Target, a DUF3297 family protein from a Betaproteobacteria bacterium: MTEPTEKPALPDHLSADPRSPHHHPAIFEHDIGIRLNDKERNDVEEYCISEGWVKVPVGNSRDRKGNPLTIKLKGKVEAYYR

Starting nanobody: QVQLQESGGGLVQAGGSLRLSCAASGSVYIALKQGWYRQAPGKLRELVAAIYLFGGSNYADSVKGRFTISRDNAKNTVYLQMNSLKAEDTAVYYCNAEIYGEGGYGDYWGQGTQVTVSS

Here is the predicted structure of the unmutated complex.
């Protein structure tokens, strides 16, 4: 059992959207890096390692609620603590 | 709603240092991007430094090696440590955050803090 001061294990699926069931606030207390196909990305809003995708914004486009429009980019996903 | 409050600006001699702070308040939120922009008289506003939710930092070439962005997520505060200041760093510095908030995604700005570097 990890001690409270240690970083939680990074989940398979993580979302920055606080309304998502995949949102985990404790993880975002730490700096997280994401690679897609071995290339660092800093614009990721959601990832899933097992399904092999990240969601990223599409330019400055917004949906009807004002949220960034996103697309899934498929590939090898790695998440790590910086 | 989210409110951003800058502090730490002022007058400093060339070669000196300042630390800017940007405290966020309001509803529980997650910032996708937080950063600092600056605008000198007669110039366009430019990105100085940004820090992203998923970890990376980006700096304007003119400040690399001298400025460091950092954040304290427990305090909802972003810092810009400005070292080796030069006259050309004189500008109004604006805090910016792109945030999922209670009403969805928002793009928020502080009112700005003056940094003046004397020769």
């Amino acid at each position: 059992m990890t001690e409270p001061t240690e970083k939680p294990a990074l989940p398979d699926h993580l979302s920055a959207d606080p309304r998502s069931p995949h949102h985990h606030p404790a993880i975002f207390e730490h700096d997280i890096g994401i690679r897609l196909n071995d290339k660092e990305r800093n614009d990721v809003e959601e990832y899933c390692i097992s399904e092999g995708w990240v969601k990223v914004p599409v330019g400055n486009s917004r949906d009807r609620k004002g949220n960034p429009l996103t697309i899934k980019l498929k590939g090898k996903v790695e998440a790590y603590y910086r | 709603q989210v409110q951003l409050q800058e502090s730490g600006g002022g007058l400093v001699q060339a070669g000196g240092s300042l630390r800017l702070s940007c405290a966020a308040s309001g509803s529980v939120y997650i910032a996708l991007k937080q950063g600092w922009y600056r605008q000198a008289p007669g110039k366009l506003r430019e990105l100085v430094a940004a820090i992203y939710l998923f970890g990376g930092s980006n700096y304007a070439d003119s400040v690399k090696g001298r400025f460091t962005i950092s954040r304290d997520n427990a305090k909802n505060t972003v810092y810009l440590q400005m070292n080796s200041l030069k006259a050309e760093d004189t500008a109004v510095y604006y805090c910016n955050a792109e945030i999922y908030g209670e009403g969805g995604y928002g793009d928020y700005w502080g009112q700005g803090t003056q940094v003046t570097v004397s020769s």

The site combined a largely hydrophobic patch of the target (helix residue Phe28 and strand residues Leu14, Ile32, Ile34 and Tyr47) with loops around Pro18, Asn42 and Arg62 to Pro68. The nanobody faced it with all three CDRs and some framework. Numbering is sequential along each chain, not by an antibody scheme, and every swap was in the nanobody. All structures and binding changes here were computed, not observed.

## Variant 1: positions 53 and 100

Two swaps came together, Leu53 to Ile in CDR2 and Tyr100 to Leu in CDR3. Leu53 had rested on the target's Ala16 and Phe28, and Tyr100 on its Asp17, Pro18 and Pro68. The variant ranked higher and became the parent sequence. Ile53 kept both partners, Leu100 touched only Asp17, and the binder's Phe54 and Ser57 gained backbone hydrogen bonds to target Ile32 and Asn42. CDR2 may have seated better, but neither swap was tested alone.

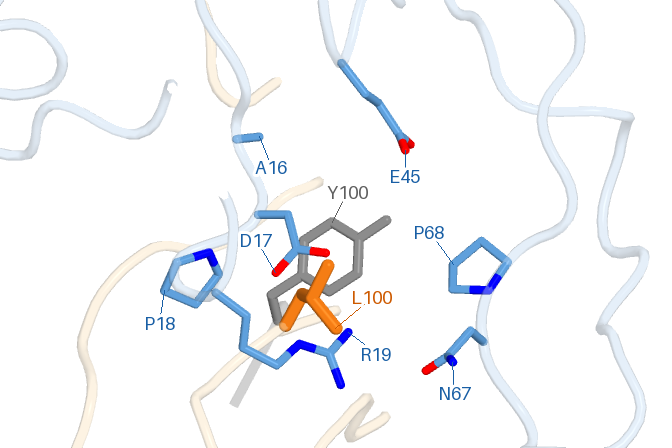
Tyr100 to Leu near target Asp17, Pro18 and Pro68, with the old side chain gray, the new one orange and target residues blue. Each close-up shows one of several predicted models, with close polar atoms joined by dashes; some don't hold up in repeat predictions, and the text doesn't count them.

## Variant 2: position 53

Next came Ile53 to Phe, where the isoleucine lay against target Ala16 and Phe28. Predicted binding was about the same, and the parent sequence stayed. The ring also reached target His23, while the binder's Ile30 lost touch with Phe28, so one hydrophobic contact may simply have replaced another.

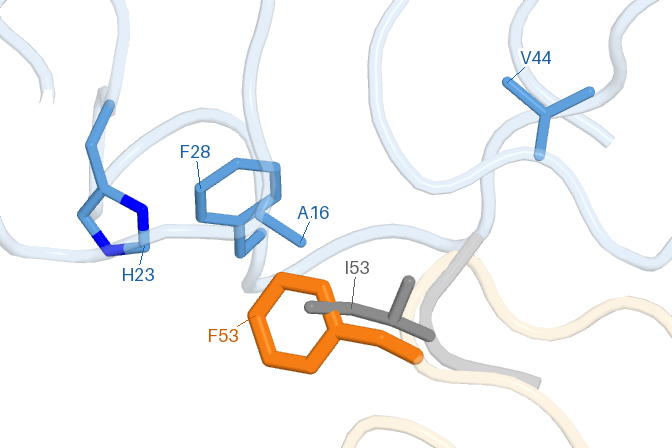
Ile53 to Phe beside target Ala16, His23 and Phe28.

## Variant 3: position 52

Tyr52 to Asn replaced a CDR2 ring that leaned on the target's Asn42 and Asp43. The swap was predicted to improve binding and was carried forward. Asn52 hydrogen-bonded to the backbone of target Val44, and the binder's Leu100 picked up Arg19. A short amide probably suited this polar loop because it could pair directly with the main chain.

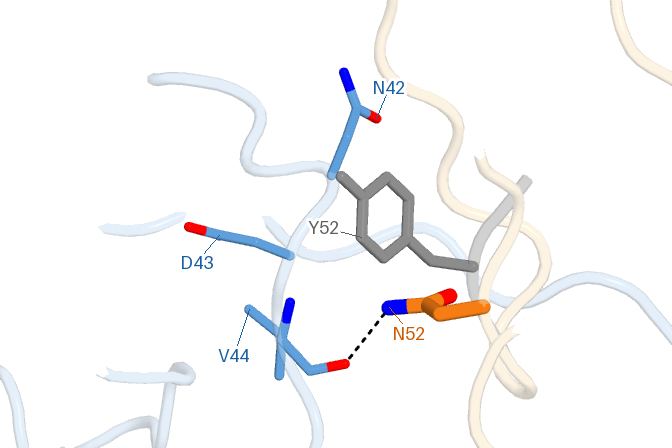
Tyr52 to Asn with target Asn42, Asp43 and Val44.

## Variant 4: positions 30 and 105

This variant paired Ile30 to His in CDR1 with Tyr105 to Thr in CDR3. Ile30 had only grazed target Pro25, whereas Tyr105 hydrogen-bonded to target Arg62 and lay against Arg62, Gly66 and Pro68. The pair ranked far lower and was dropped. His30 settled on Pro25, Thr105 found no lasting partner, and the pose shifted, with the salt bridge from binder Glu98 to Arg62 lost. This variant alone could not apportion the blame.

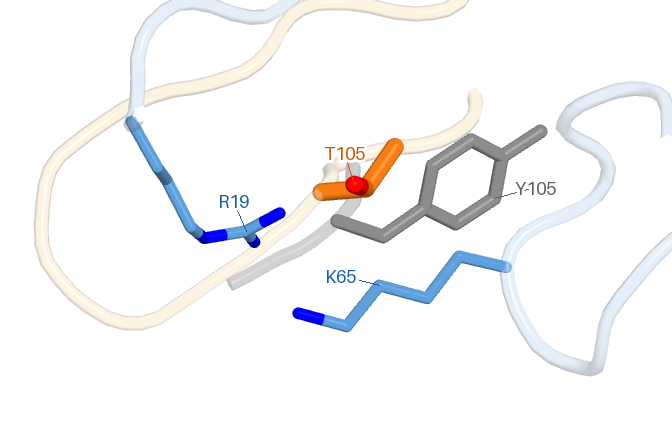
Tyr105 to Thr near target Arg19 and Lys65, with the old binder laid onto the new pose.

## Variant 5: position 105

Tyr105 to Thr was then made alone, at the residue that had spanned target Arg62, Gly66 and Pro68. Predicted binding was weaker than for the parent sequence. Threonine again made no stable contact, presumably being too short, and binder Leu100 let go of target Asp17 and Arg19. The drop was smaller than with both swaps, suggesting that His30 had added a cost.

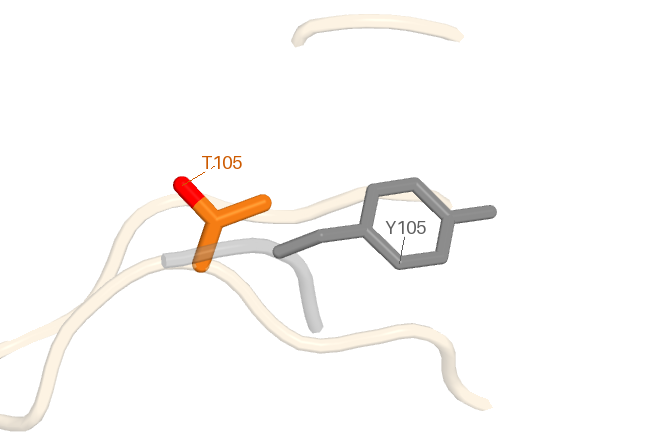
Tyr105 to Thr, with the old binder laid onto the new pose and no target residue close enough to draw.

## Variant 6: position 57

Ser57 to Thr added a methyl group to a CDR2 residue that only brushed the target's Asn42. The ranking was essentially unchanged, so serine was kept. Threonine brushed Asn42 just as lightly, apparently leaving the methyl little to do.

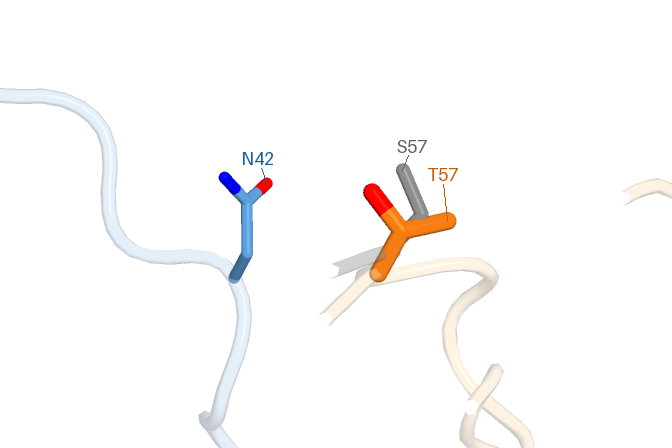
Ser57 to Thr next to target Asn42.

## Variant 7: position 98

In CDR3, Glu98 to Leu removed the salt bridge to target Arg62. The calculation strongly favored this variant, which became the parent sequence. Leu98 packed against target Pro68. Elsewhere, binder Ile30 reached Pro18 and framework Arg71 hydrogen-bonded to the backbone of target Phe28 and His30, although Leu100 lost Asp17 and Arg19. A surface salt bridge often gains little over leaving both charges in water, so covering the proline with a nonpolar side chain was plausibly the better trade.

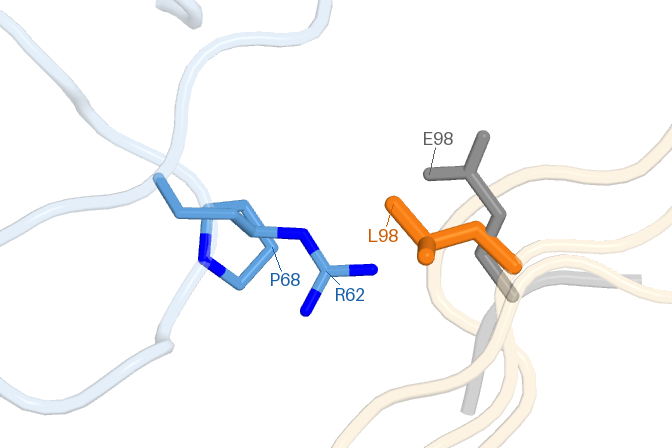
Glu98 to Leu with target Arg62 and Pro68.

## Variant 8: position 54

Phe54 to Trp enlarged a CDR2 ring that sat among target Leu14, Phe28, Ile32, Ile34, Val44, Glu45 and Tyr47, its backbone bonded to that of Ile32. The result was expected to be a much weaker binder and was set aside. Tryptophan kept most partners and even hydrogen-bonded to the Val44 backbone, but the pose shifted and binder Leu32 came off target Glu45 and Pro68. The pocket probably could not take the indole without displacing the nanobody.

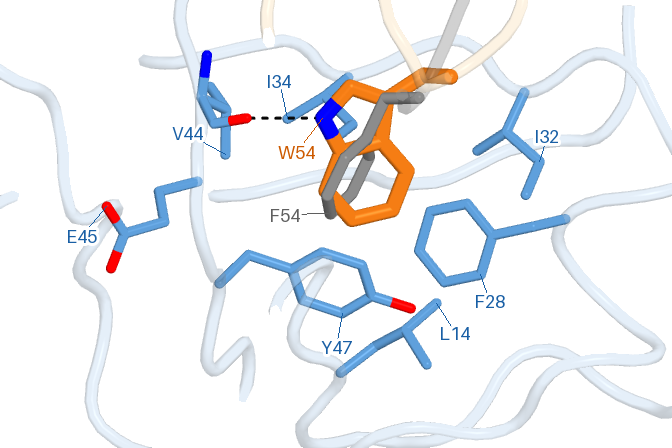
Phe54 to Trp among target Leu14, Phe28, Ile32, Ile34, Val44 and Tyr47.

## Variant 9: position 57

Ser57 to Thr was tried on the newer parent sequence, in which the serine's backbone hydrogen-bonded to target Asn42. Here it ranked lower and was not kept. Thr57 hardly touched Asn42, and binder Arg71 lost its bonds to the target backbone. The swap had been neutral when there was no Asn42 bond to lose, which may explain the difference.

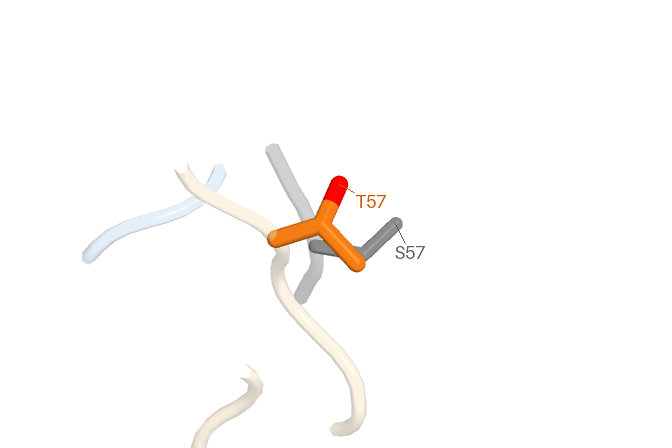
Ser57 to Thr, with no target residue near enough to be drawn.

## Variant 10: position 57

Ser57 to Met put a long, nonpolar side chain on the same residue, whose backbone was bonded to target Asn42. This was predicted to impair binding, and serine stayed. The Asn42 bond disappeared, as did those from framework Arg71 and Asn73 to the target backbone. Since serine bonded through its main chain, the larger residues probably acted indirectly, by changing how CDR2 sat.

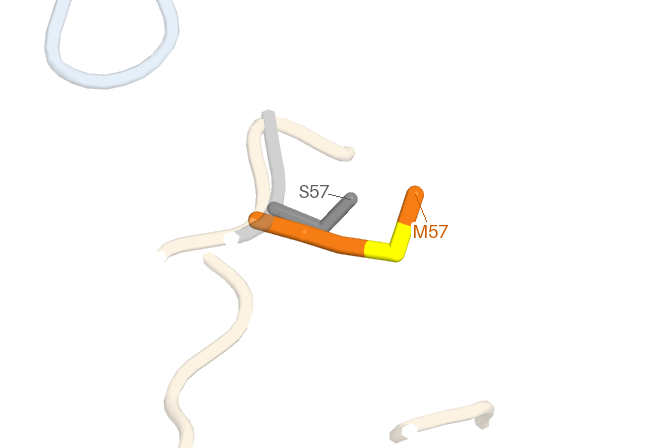
Ser57 to Met, with no target residue within drawing range.

## Variant 11: position 32

In CDR1, Leu32 to Tyr replaced a side chain that lay against the target's Glu45 and Pro68. Predicted binding was much weaker, so leucine remained. Tyrosine touched target Pro18 instead, and binder Ser57 and Arg71 lost their hydrogen bonds. A new salt bridge from binder Lys33 to Glu45 did not compensate. The ring seemed too large for the leucine's place.

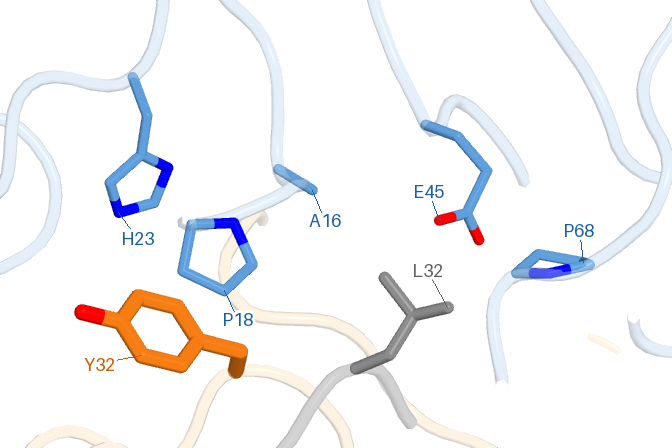
Leu32 to Tyr near target Pro18, Glu45 and Pro68.

## Variant 12: position 32

Leu32 to Phe offered a ring without the hydroxyl in place of the leucine that touched target Glu45 and Pro68. The calculation heavily disfavored it, and the parent sequence stood. Phe32 kept both partners and added target Ala16, yet binder Ile30 left Pro18, and hydrogen bonds from Ser57 and Arg71 were lost. With both aromatics faring poorly, bulk was a likelier cause than polarity.

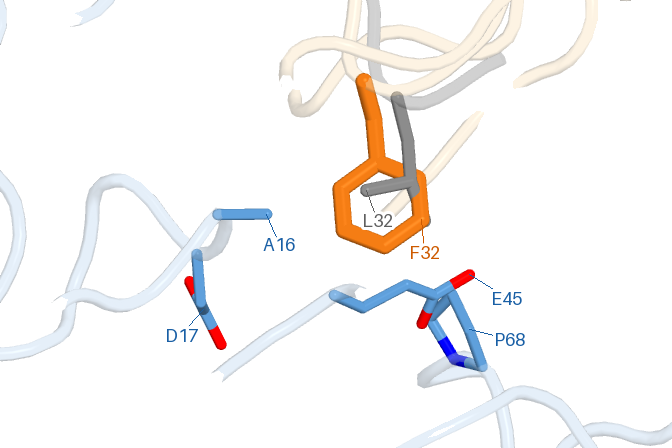
Leu32 to Phe beside target Ala16, Glu45 and Pro68.

## Variant 13: position 54

Phe54 to Leu put a smaller, aliphatic side chain where the ring had met the target's hydrophobic patch. This variant ranked far below the parent sequence. Leucine retained target Phe28, Ile32 and Val44 and the backbone bond, but no longer reached Leu14, Ile34, Glu45 or Tyr47. It apparently underfilled the pocket that tryptophan had crowded.

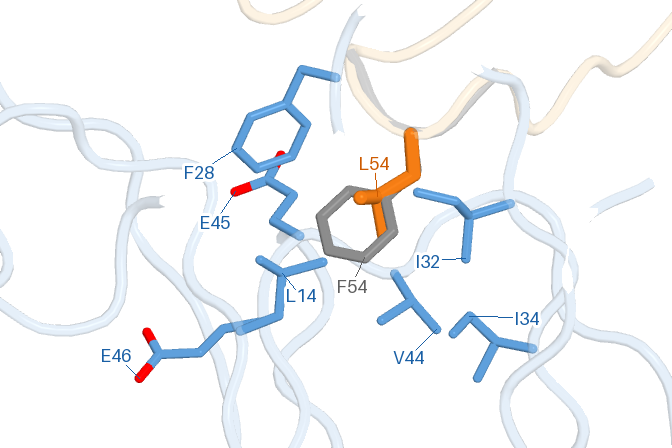
Phe54 to Leu among target Leu14, Phe28, Ile32, Ile34 and Val44.

## Variant 14: position 30

Ile30 to Tyr changed a CDR1 residue that now rested on target Pro18. The variant was expected to be a weaker binder and was not taken further. Tyrosine made no consistent contact, and the hydrogen bonds from binder Ser57 and Arg71 went as well. A compact aliphatic side chain seemed to fit here better than a polar ring, in line with the hint from histidine.

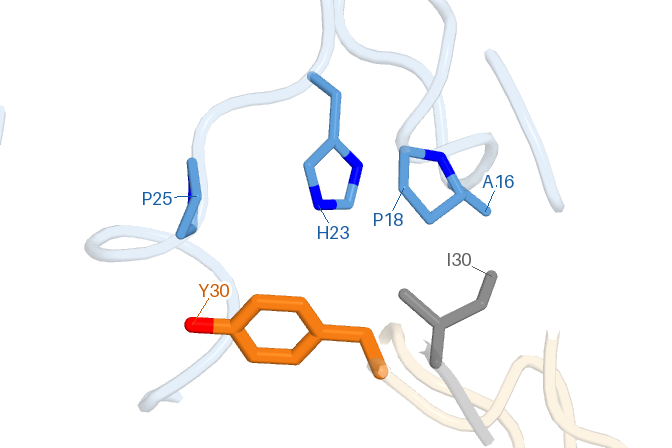
Ile30 to Tyr near target Pro18, His23 and Pro25.

## Variant 15: position 52

Asn52 to Leu exchanged the amide that bonded to the backbone of target Val44 for a hydrocarbon of similar size. The ranking fell sharply, and asparagine was retained. No reliable pose emerged, so there were no new contacts to read. Leucine's inability to form that bond probably mattered, but may not be the whole reason, since tyrosine had docked without it.

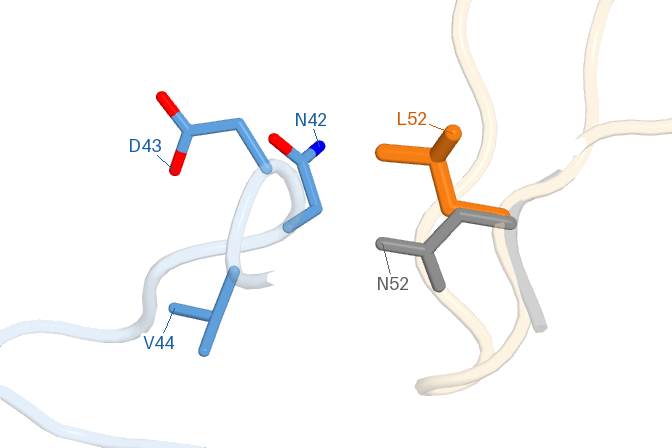
Asn52 to Leu with target Asn42, Asp43 and Val44.

## Variant 16: position 105

Tyr105 to Leu altered a residue that packed on target Pro68 and bonded through its backbone to Arg62. The swap was predicted to impair binding severely and was discarded. Leu105 only skimmed target Lys65, Gly66 and Asn67, while binder Leu32 slipped from Glu45 and Pro68 toward Pro18. Hydrophobicity alone appeared insufficient, perhaps because a flat aromatic face stacks well against proline.

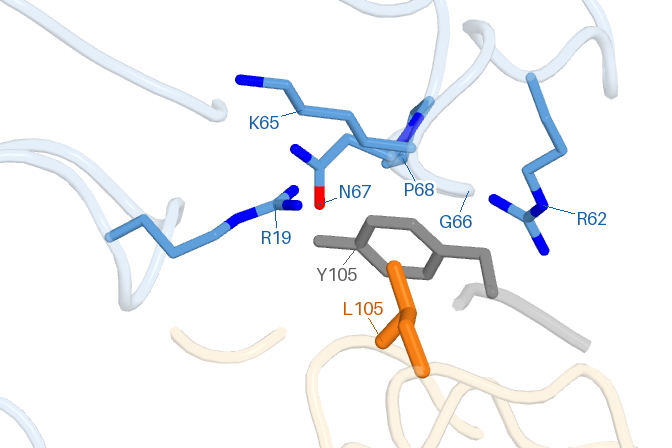
Tyr105 to Leu near target Arg62, Lys65, Gly66, Asn67 and Pro68.

## Variant 17: positions 98 and 105

Leu98 to Glu was combined with Tyr105 to Arg. Both old residues had touched target Pro68, and Tyr105 had a backbone bond to Arg62. Predicted binding was far weaker, leaving the parent sequence in place. Glu98 scarcely reached Arg62, Arg105 hydrogen-bonded to target Asn67, and binder Leu32 also lost Pro68. Uncovering that proline was a likely cause. Glutamate had already ranked far below leucine at 98, so arginine's own share was unclear.

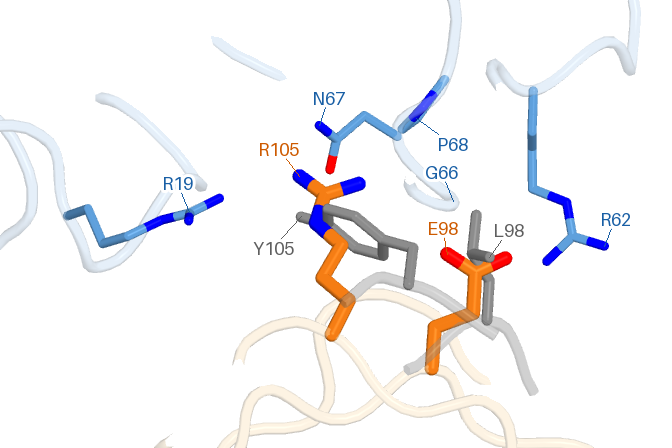
Tyr105 to Arg and Leu98 to Glu near target Arg62, Asn67 and Pro68.

## The resulting design

The best design overall was variant 7: QVQLQESGGGLVQAGGSLRLSCAASGSVYIALKQGWYRQAPGKLRELVAAINIFGGSNYADSVKGRFTISRDNAKNTVYLQMNSLKAEDTAVYYCNALILGEGGYGDYWGQGTQVTVSS

It carried Tyr52 to Asn, Leu53 to Ile, Glu98 to Leu and Tyr100 to Leu. It ranked far higher than the starting nanobody, and its interface was predicted with confidence.

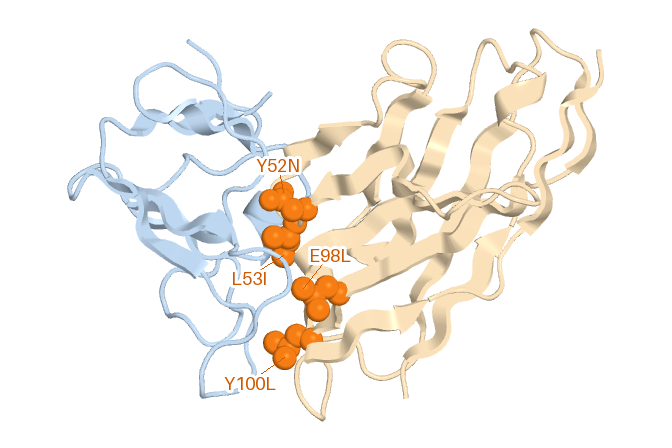
The whole final complex, with the target pale blue, the binder pale orange and side chains that differ from the start as orange spheres.

## What the predictions favored

At the center, the predictions favored phenylalanine at binder position 54, filling the pocket of target Leu14, Phe28, Ile32, Ile34, Val44 and Tyr47. Beside it, position 52 did best as a small amide bonded to the Val44 backbone, 57 as serine, and 53 accepted either isoleucine or phenylalanine. Framework Arg71 and Asn73 added bonds to the target backbone, and Arg71 a salt bridge to target Asp31, though neither was varied.

The second focus was target Pro68, best covered by the binder's Leu32, Leu98 and Tyr105. Binder Ile30 and Leu100 lay on target Pro18, although Leu100 was never assessed alone.

The calculation argued against a larger or smaller side chain at 54, rings at 30 or 32, leucine at 52, added bulk at 57, glutamate at 98, and giving up the tyrosine at 105. Overall it favored closely fitting nonpolar side chains backed by hydrogen bonds to the target's main chain, and an extra contact or salt bridge did not make up for disturbing that fit.